The target is the transcriptional regulator SbtR-like C-terminal domain-containing protein from Virgisporangium aliadipatigenens.

Target sequence: MEADMTGQLEQLTSDVVALTKERDAGKALGDFFVKLVLHHPEEATFAASGEDSSLRQALAVLLQRAQRGGTMRKDIGVDDLLLLAVGAVAAVGHAGEDESARRRTVTVFRDGLKGRRLSRGR

Starting minibinder sequence: MEDYKEEFSKAVKELEKLVKKLGDKRAEKMLKLLKRLRDEGDEEAIILFRILMGELEKYIKRKMS

Co-folded model of the target and the binder:
């Protein structure tokens, strides 16, 4: 368990570092969020535990770049992002094997990261 | 600032020897990204370099153990 988790966290961390080089950081972050929720739920939960981790630090950089690019809401930090990921994992879990419901659910969560008129109305 | 480039170049040189010995495609991709981050050298690239360097060292250690 620990060895398998460690290897997955390392791969995810290196993936996030590479994603900071993408032209569209917001799209990169959104796609990673979907992948994390659908395919790496245990790693999402671990990263959200609040402990300092390389994955958490790399995600903070990617989020900041997405926010500077104007496509991601500016009122959240990496803690909020990971809280949303854990919430999405739980919601997707309730959809069971219904793949369209799982995809639809995580997409709604991902879209919530972008911010809309509510972010302006504060 | 220039201090980090010298430090990072030494680290890359040492890791490159191990990555070539290992012959692993994942390690090679990580090394290539390390070189890009070193060359960029801005504040965020320095942070990312230190993170990725640690991950590559752990990966090599597991593969060579």
């Amino acid at each position: 368990m620990e060895a398998d988790m460690t290897g997955q966290l390392e791969q995810l961390t290196s993936d996030v570092v590479a994603l900071t080089k993408e032209r569209d950081a917001g799209k990169a972050l959104g796609d990673f969020f979907v992948k994390l929720v659908l395919h790496h739920p245990e790693e999402a939960t671990f990263a959200a535990s609040g402990e300092d981790s390389s994955l958490r630090q790399a995600l903070a950089v990617l989020l900041q770049r997405a926010q500077r690019g104007g496509t991601m809401r500016k009122d959240i930090g990496v803690d909020d992002l990971l809280l949303l990921a854990v919430g999405a994992v739980a919601a997707v879990g309730h959809a069971g094997e219904d793949e369209s419901a799982r995809r639809r659910t995580v997409t709604v969560f991902r879209d919530g990261l972008k911010g809309r008129r509510l972010s302006r109305g504060r | 600032m220039e201090d980090y480039k010298e430090e990072f170049s030494k680290a890359v040189k040492e890791l490159e020897k191990l990555v070539k010995k290992l012959g692993d495609k994942r390690a090679e991709k990580m090394l290539k990204l390390l070189k890009r981050l070193r060359d960029e050298g801005d504040e965020e690239a320095i942070i990312l370099f230190r993170i990725l360097m640690g991950e590559l060292e752990k990966y090599i250690k597991r593969k060579m153990s």

Every structure and every verdict on binding here comes from computation, not measurement.

## Design 1: R36E

With R36E, the modelled interaction gets stronger than in the starting design. Arg36, in the binder's second helix, lies against target Lys21, putting two positive charges side by side. Glu36 only grazes that lysine, so the gain probably comes from relieving repulsion. This design becomes the running best.

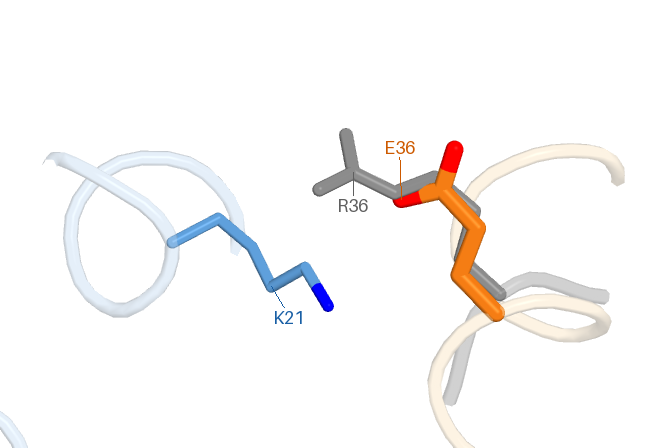
R36E beside target Lys21, with the old side chain in gray, the new one in orange and the target residue in blue. The close-ups each come from a single predicted structure, whose polar contacts are dashed; the text goes by what most predictions agree on, which may be fewer bonds.

## Design 2: L52N

L52N makes the modelled interaction weaker. Leu52, in the binder's third helix, rests on target Ser14 and Val17, while Asn52 keeps only the valine contact. A polar amide is likely a poorer partner than leucine for that nonpolar side chain. Leu52 stays.

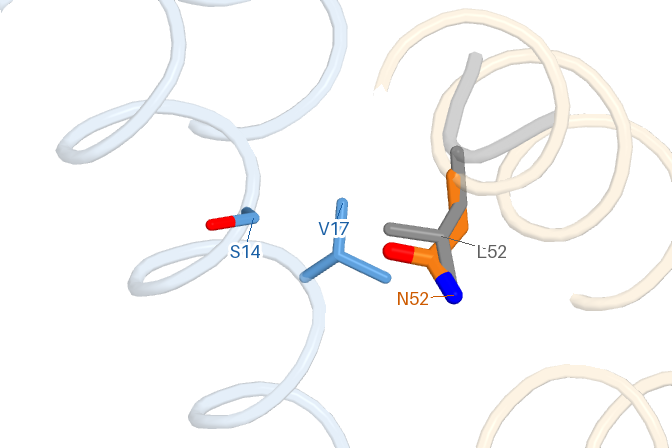
L52N with target Ser14 and Val17.

## Design 3: E55H+R62V

The modelled interaction weakens with E55H+R62V, both in the third helix. Binder Glu55 sits against target Thr13 and the like-charged Glu10, and hydrogen-bonds to target Ser54. His55 retains only the Glu10 contact. Binder Arg62 forms a salt bridge with target Glu10, whereas Val62 has no lasting contact. Binder Lys58 also leaves that glutamate, and binder Arg26 rearranges its hydrogen bonds. Either swap could be responsible, and neither is kept.

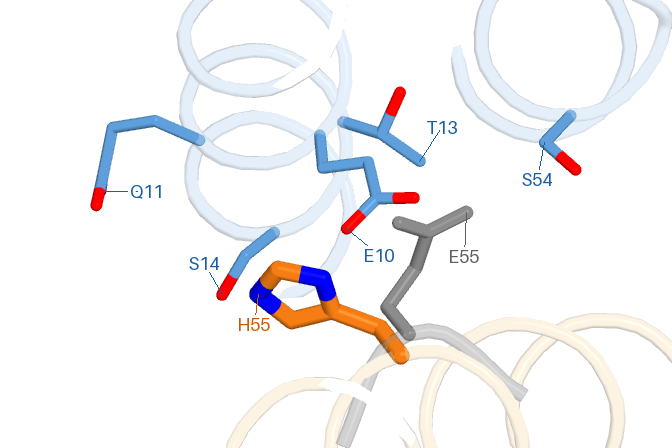
E55H with target Glu10, Gln11, Thr13, Ser14 and Ser54.

## Design 4: L52T

L52T leaves the modelled interaction much weaker than in the running best. The binder can no longer be placed reliably on the target, so there are no new contacts to read. Threonine is shorter and more polar than leucine, and plausibly cannot cover target Ser14 and Val17 as binder Leu52 does. The swap is dropped.

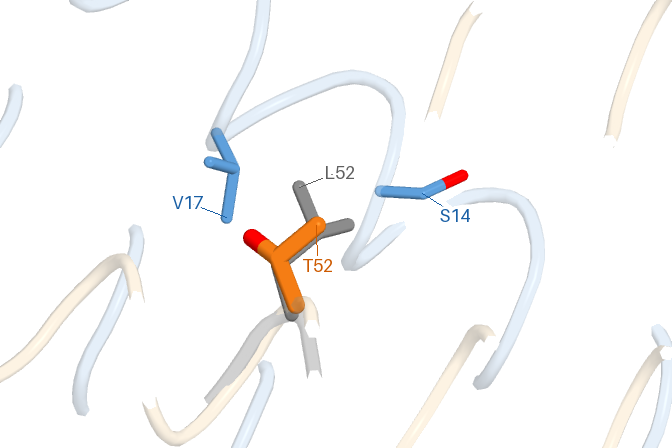
L52T with target Ser14 and Val17.

## Design 5: E36N+I51V

Together, E36N+I51V weaken the modelled interaction. Binder Asn36 skims target Lys21 as Glu36 does, but lacks the complementary charge. In the third helix, binder Val51 keeps the contacts of Ile51 with target Ser54 and Gln57.

Elsewhere, binder Leu52 comes off target Val17, binder Lys58 leaves target Glu10, and binder Arg26 loses a salt bridge to target Asp15, although binder Glu55 settles against target Ser54. The shorter side chain may alter how the helix sits, but its effect cannot be separated from the lost charge. Both swaps are discarded.

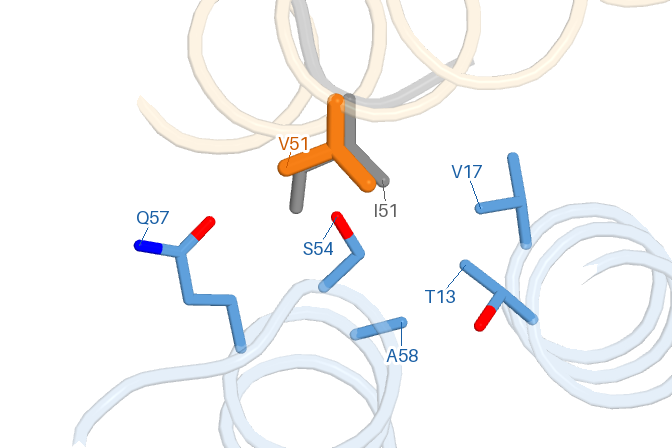
I51V with target Thr13, Val17, Ser54, Gln57 and Ala58.

## Design 6: E40K+L48A

With E40K+L48A, the modelled interaction gets much weaker, and no dependable binding arrangement emerges. In the running best, Glu40 of the binder's second helix forms a salt bridge with target Lys21, and Leu48 of its third helix covers target Val17, Thr20 and Val61. Lysine would turn the attraction into repulsion, and alanine would leave a largely nonpolar patch uncovered. Either could do the damage. The running best still carries only R36E.

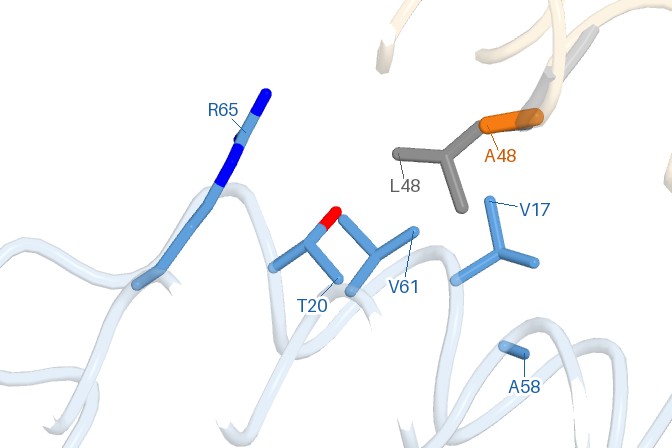
L48A laid onto the earlier design's pose, with target Val17, Thr20, Ala58, Val61 and Arg65.

## Design 7: E55F

E55F gives a weaker modelled interaction. Binder Phe55 lies against target Glu10, Thr13 and Ser54 and removes the like-charge pairing with Glu10, but cannot keep the hydrogen bond to Ser54. Binder Arg26 also loses its hold on target Gln11 and Ser14, while binder Glu36 gains contact with target Lys21. The ring may be too bulky to fit without disturbing its neighbours. It is not carried forward.

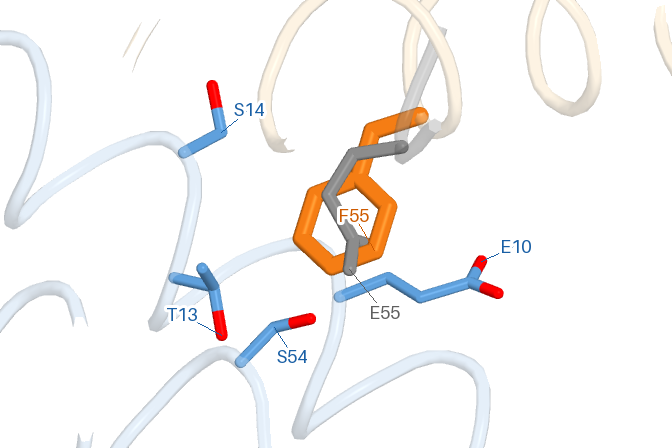
E55F with target Glu10, Thr13, Ser14 and Ser54.

## Design 8: M30R

M30R makes the modelled interaction much stronger. Met30, in the binder's second helix, hardly reaches target Ser14. Arg30 lies against that serine and hydrogen-bonds to target Gln11. Nearby, binder Arg26 trades its bond to the Gln11 backbone for one to the side chain, and gives up links to target Ser14 and Asp15. Arginine's reach and hydrogen-bond donors appear to suit this polar stretch better than methionine does. M30R joins R36E in the running best.

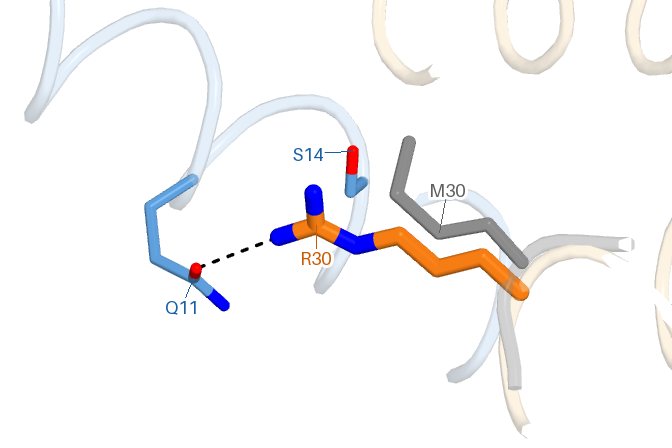
M30R with target Gln11 and Ser14.

## Design 9: R26H+E44Q

The modelled interaction becomes much weaker with R26H+E44Q. In the second helix, binder Arg26 hydrogen-bonds to target Gln11, while the shorter His26 only brushes target Glu10 and Gln11. In the third helix, binder Glu44 forms salt bridges with target Arg65 and Arg68. Gln44 still rests on target Val61 and hydrogen-bonds to target Gln64 and Arg65, but a neutral amide probably cannot replace the charge pairing. The cost of each swap is unresolved, and both are dropped.

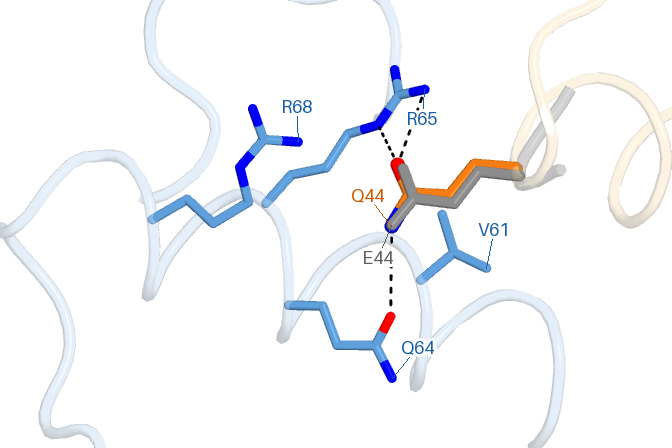
E44Q with target Val61, Gln64, Arg65 and Arg68.

## Design 10: R26L+E36Y

R26L+E36Y sharply weakens the modelled interaction. Binder Leu26 cannot make arginine's hydrogen bond to target Gln11 and scarcely meets it. Binder Tyr36 makes fuller contact with target Lys21 than Glu36 does, but the salt bridge from binder Glu40 to that lysine disappears. Polar losses at both sites seem to outweigh the added packing. The running best stands.

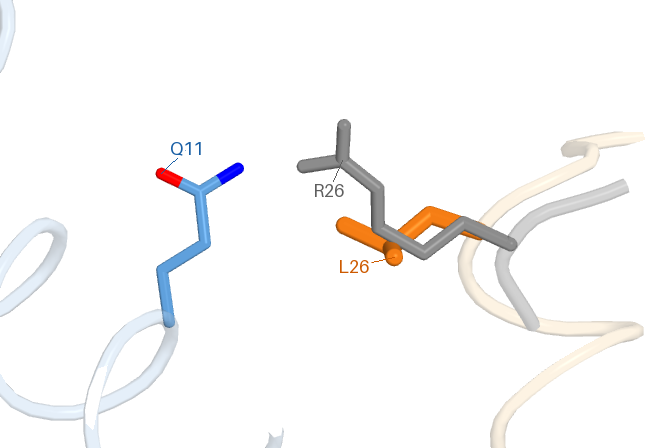
R26L with target Gln11.

## Design 11: E40D+M53K

Combining E40D+M53K strengthens the modelled interaction. Binder Asp40 preserves the salt bridge to target Lys21 with a shorter side chain. Position 53, in the binder's third helix, has no persistent target contact as either methionine or lysine. A new salt bridge appears between binder Asp42 and target Arg65 and may contribute, though neither swap can be credited alone. Both enter the running best.

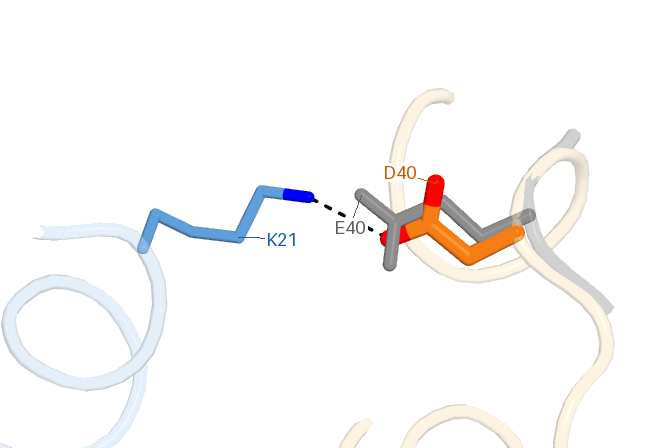
E40D with target Lys21.

## Design 12: R30A+E44R

With R30A+E44R, the modelled interaction is much weaker, and the binder's placement becomes too uncertain to interpret. Alanine removes the side chain through which binder Arg30 touches and hydrogen-bonds to target Ser14 in the running best. Binder Arg44 would face target Arg65 and Arg68, replacing salt bridges with like charges. Both changes are plausibly harmful, and neither is kept.

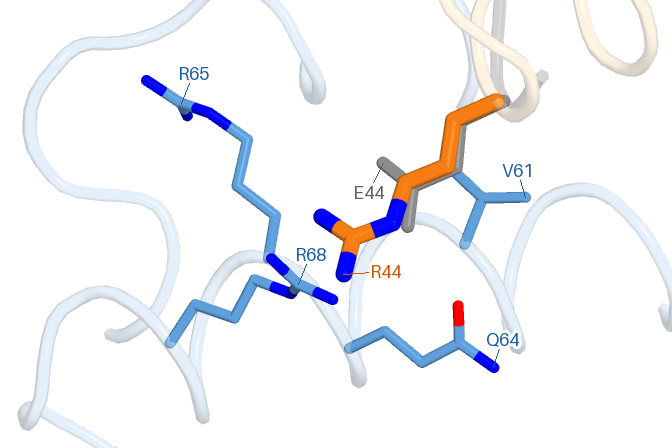
E44R with target Val61, Gln64, Arg65 and Arg68.

## Design 13: I51T

I51T weakens the modelled interaction by a large margin. Binder Ile51 rests against target Ser54 and Gln57, while Thr51 keeps the serine contact and hydrogen-bonds to the glutamine. Binder Leu48 gains contact with target Ala58, and binder Arg30 loses its hydrogen bond to target Ser14. Despite the polar neighbours, isoleucine's nonpolar bulk seems worth more here than a new hydrogen bond. Ile51 stays.

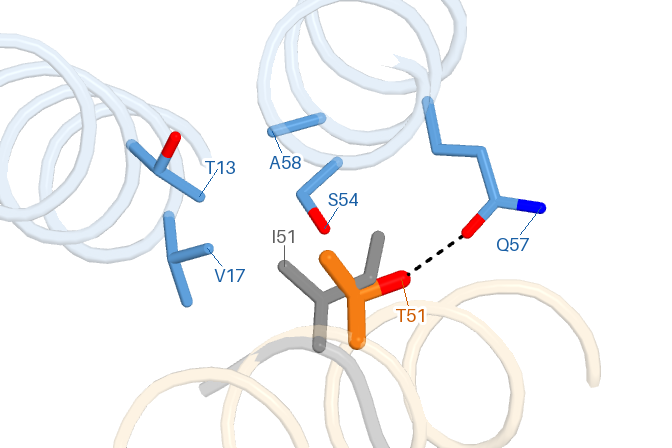
I51T with target Thr13, Val17, Ser54, Gln57 and Ala58.

## Design 14: Y59D+R62Q

Y59D+R62Q, near the end of the third helix, yields a much weaker modelled interaction. Binder Tyr59 lightly touches target Glu10, and binder Arg62 here only skirts target Asp4, Thr6, Gly7 and Glu10. Neither replacement holds a contact. Binder Arg30 also loses packing against target Ser14, while binder Leu48 picks up target Ala58.

Such light contacts hardly explain so large a loss. Charge may, since the pair adds an acid and removes a base near acidic target residues. Both swaps are set aside.

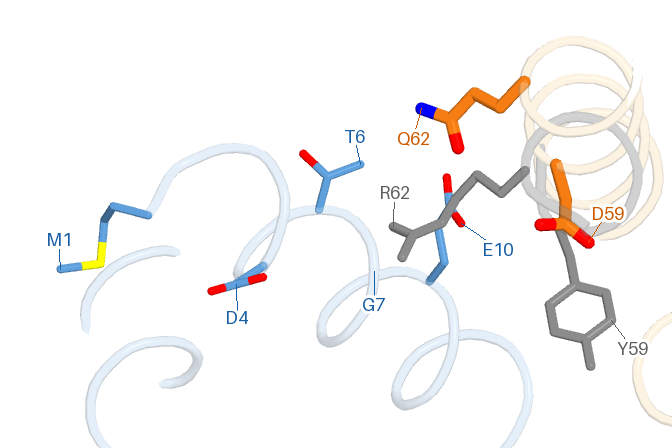
R62Q and Y59D with target Met1, Asp4, Thr6, Gly7 and Glu10.

## Design 15: R26E+E55L

The modelled interaction gets stronger with R26E+E55L. Binder Arg26 at this stage simply leans on target Gln11, whereas Glu26 hydrogen-bonds to it. Binder Leu55 gives up the hydrogen bond to target Ser54 but lies across target Glu10, Thr13 and Ser14 with no like-charge conflict. Binder Glu36 and Leu48 also gain contact with target Lys21 and Ala58, respectively.

Histidine and phenylalanine remove the same acid in designs that fare worse, so leucine's shape may matter, or Glu26 may supply the gain. Both swaps pass into the running best.

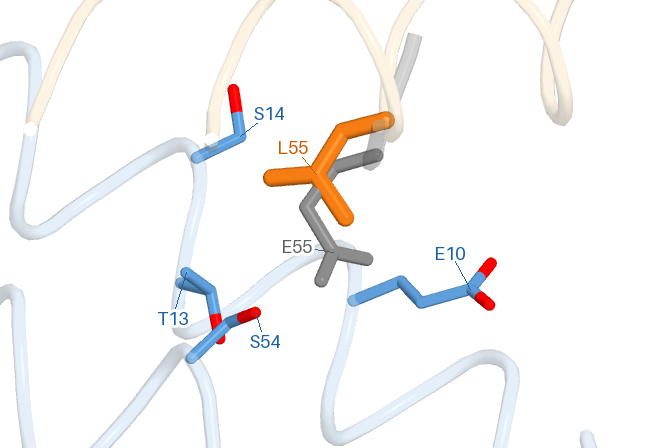
E55L with target Glu10, Thr13, Ser14 and Ser54.

## Design 16: K63L

K63L leaves the modelled interaction essentially unchanged. Neither lysine nor leucine at this position, at the end of the binder's third helix, stays in touch with the target, which likely explains the indifference. The running best keeps Lys63.

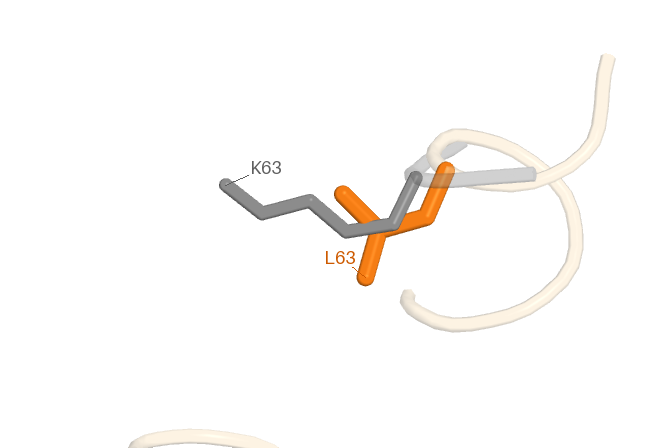
K63L, with no target residue close enough to be drawn.

## Design 17: L52M

With L52M, the modelled interaction holds about level. Binder Met52 covers target Ser14 and Val17 as Leu52 does. Binder Glu26 loses its hydrogen bond to target Gln11 and binder Arg30 its packing against target Ser14, with no evident net cost. Set beside asparagine and threonine, this suggests that the site needs a sizeable nonpolar side chain, with some freedom in shape. Leu52 is retained.

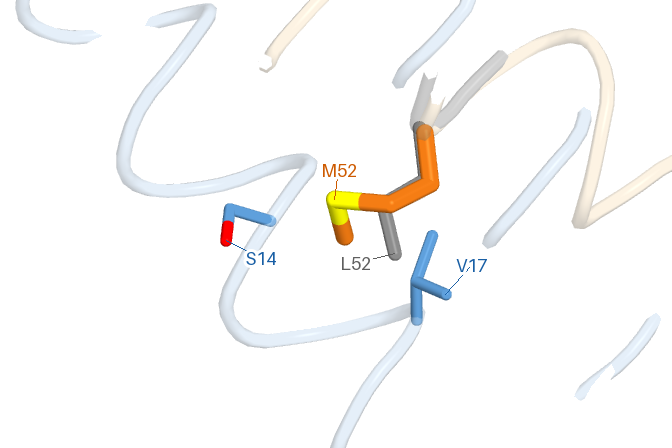
L52M with target Ser14 and Val17.

## Design 18: E44W

E44W makes the modelled interaction much weaker. Binder Trp44 spreads over target Val61, Gln64, Arg65 and Arg68 and hydrogen-bonds to Gln64, but forfeits the salt bridges to the arginines. Binder Glu36 also slips off target Lys21. This lone swap suggests that negative charge matters more here than contact area, in line with the paired designs containing Gln44 and Arg44. Glu44 stays.

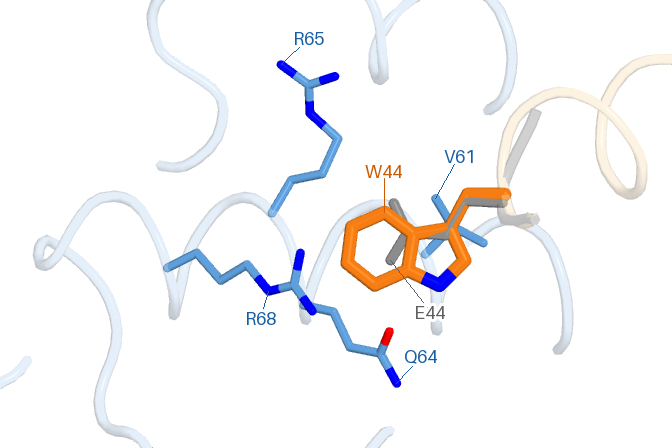
E44W with target Val61, Gln64, Arg65 and Arg68.

## The resulting binder

Design 15 is the overall best, carrying R26E+M30R+R36E+E40D+M53K+E55L. Its modelled interaction is much stronger than that of the starting design, and its interface is predicted with confidence.

Final sequence: MEDYKEEFSKAVKELEKLVKKLGDKEAEKRLKLLKELRDDGDEEAIILFRILKGLLEKYIKRKMS

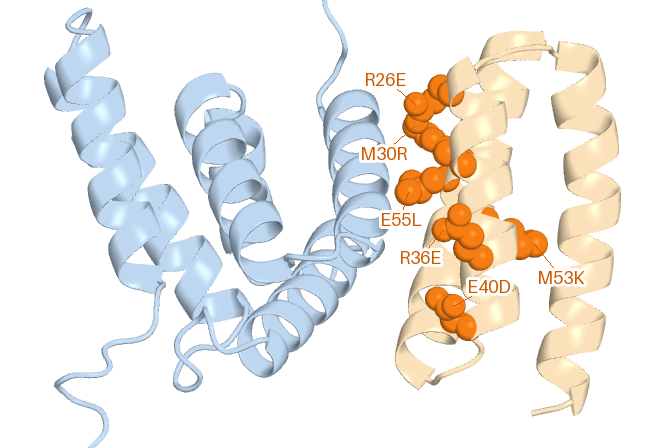
The whole final complex, with the target in pale blue, the binder in pale orange and the side chains that differ from the start as orange spheres.

## What this target wants

The predictions favor a nonpolar centre built from the binder's second and third helices. Binder Leu33, Leu48 and Leu52 gather around target Val17, with binder Ile51 alongside on target Ser54 and Gln57. Position 52 accepts leucine or methionine, and position 51 does best with isoleucine among the residues tried. The case for Leu48 rests on its contacts and a paired swap, and that for Leu33 on contacts alone.

Around this centre, the predictions favor matching charges. Binder position 44 needs an acid facing target Arg65 and Arg68, and acids at binder positions 36 and 40 suit target Lys21. Near target Glu10, the best design has the basic Lys58 and Arg62 and an uncharged Leu55, though no single swap isolates their benefit.

On the polar stretch at target Gln11 and Ser14, a long hydrogen-bond donor at binder position 30 is favored, with arginine giving a large predicted gain on its own. Binder position 26 accommodates arginine or glutamate, while histidine and leucine appear only in pairs with much weaker predicted binding.

The predictions argue against small or polar side chains in the centre, losing the acid at binder position 44, phenylalanine at 55, and positive charge facing the target's lysine and arginines. Extra contacts or a new hydrogen bond do not appear to repay the loss of a well-placed salt bridge or of nonpolar bulk.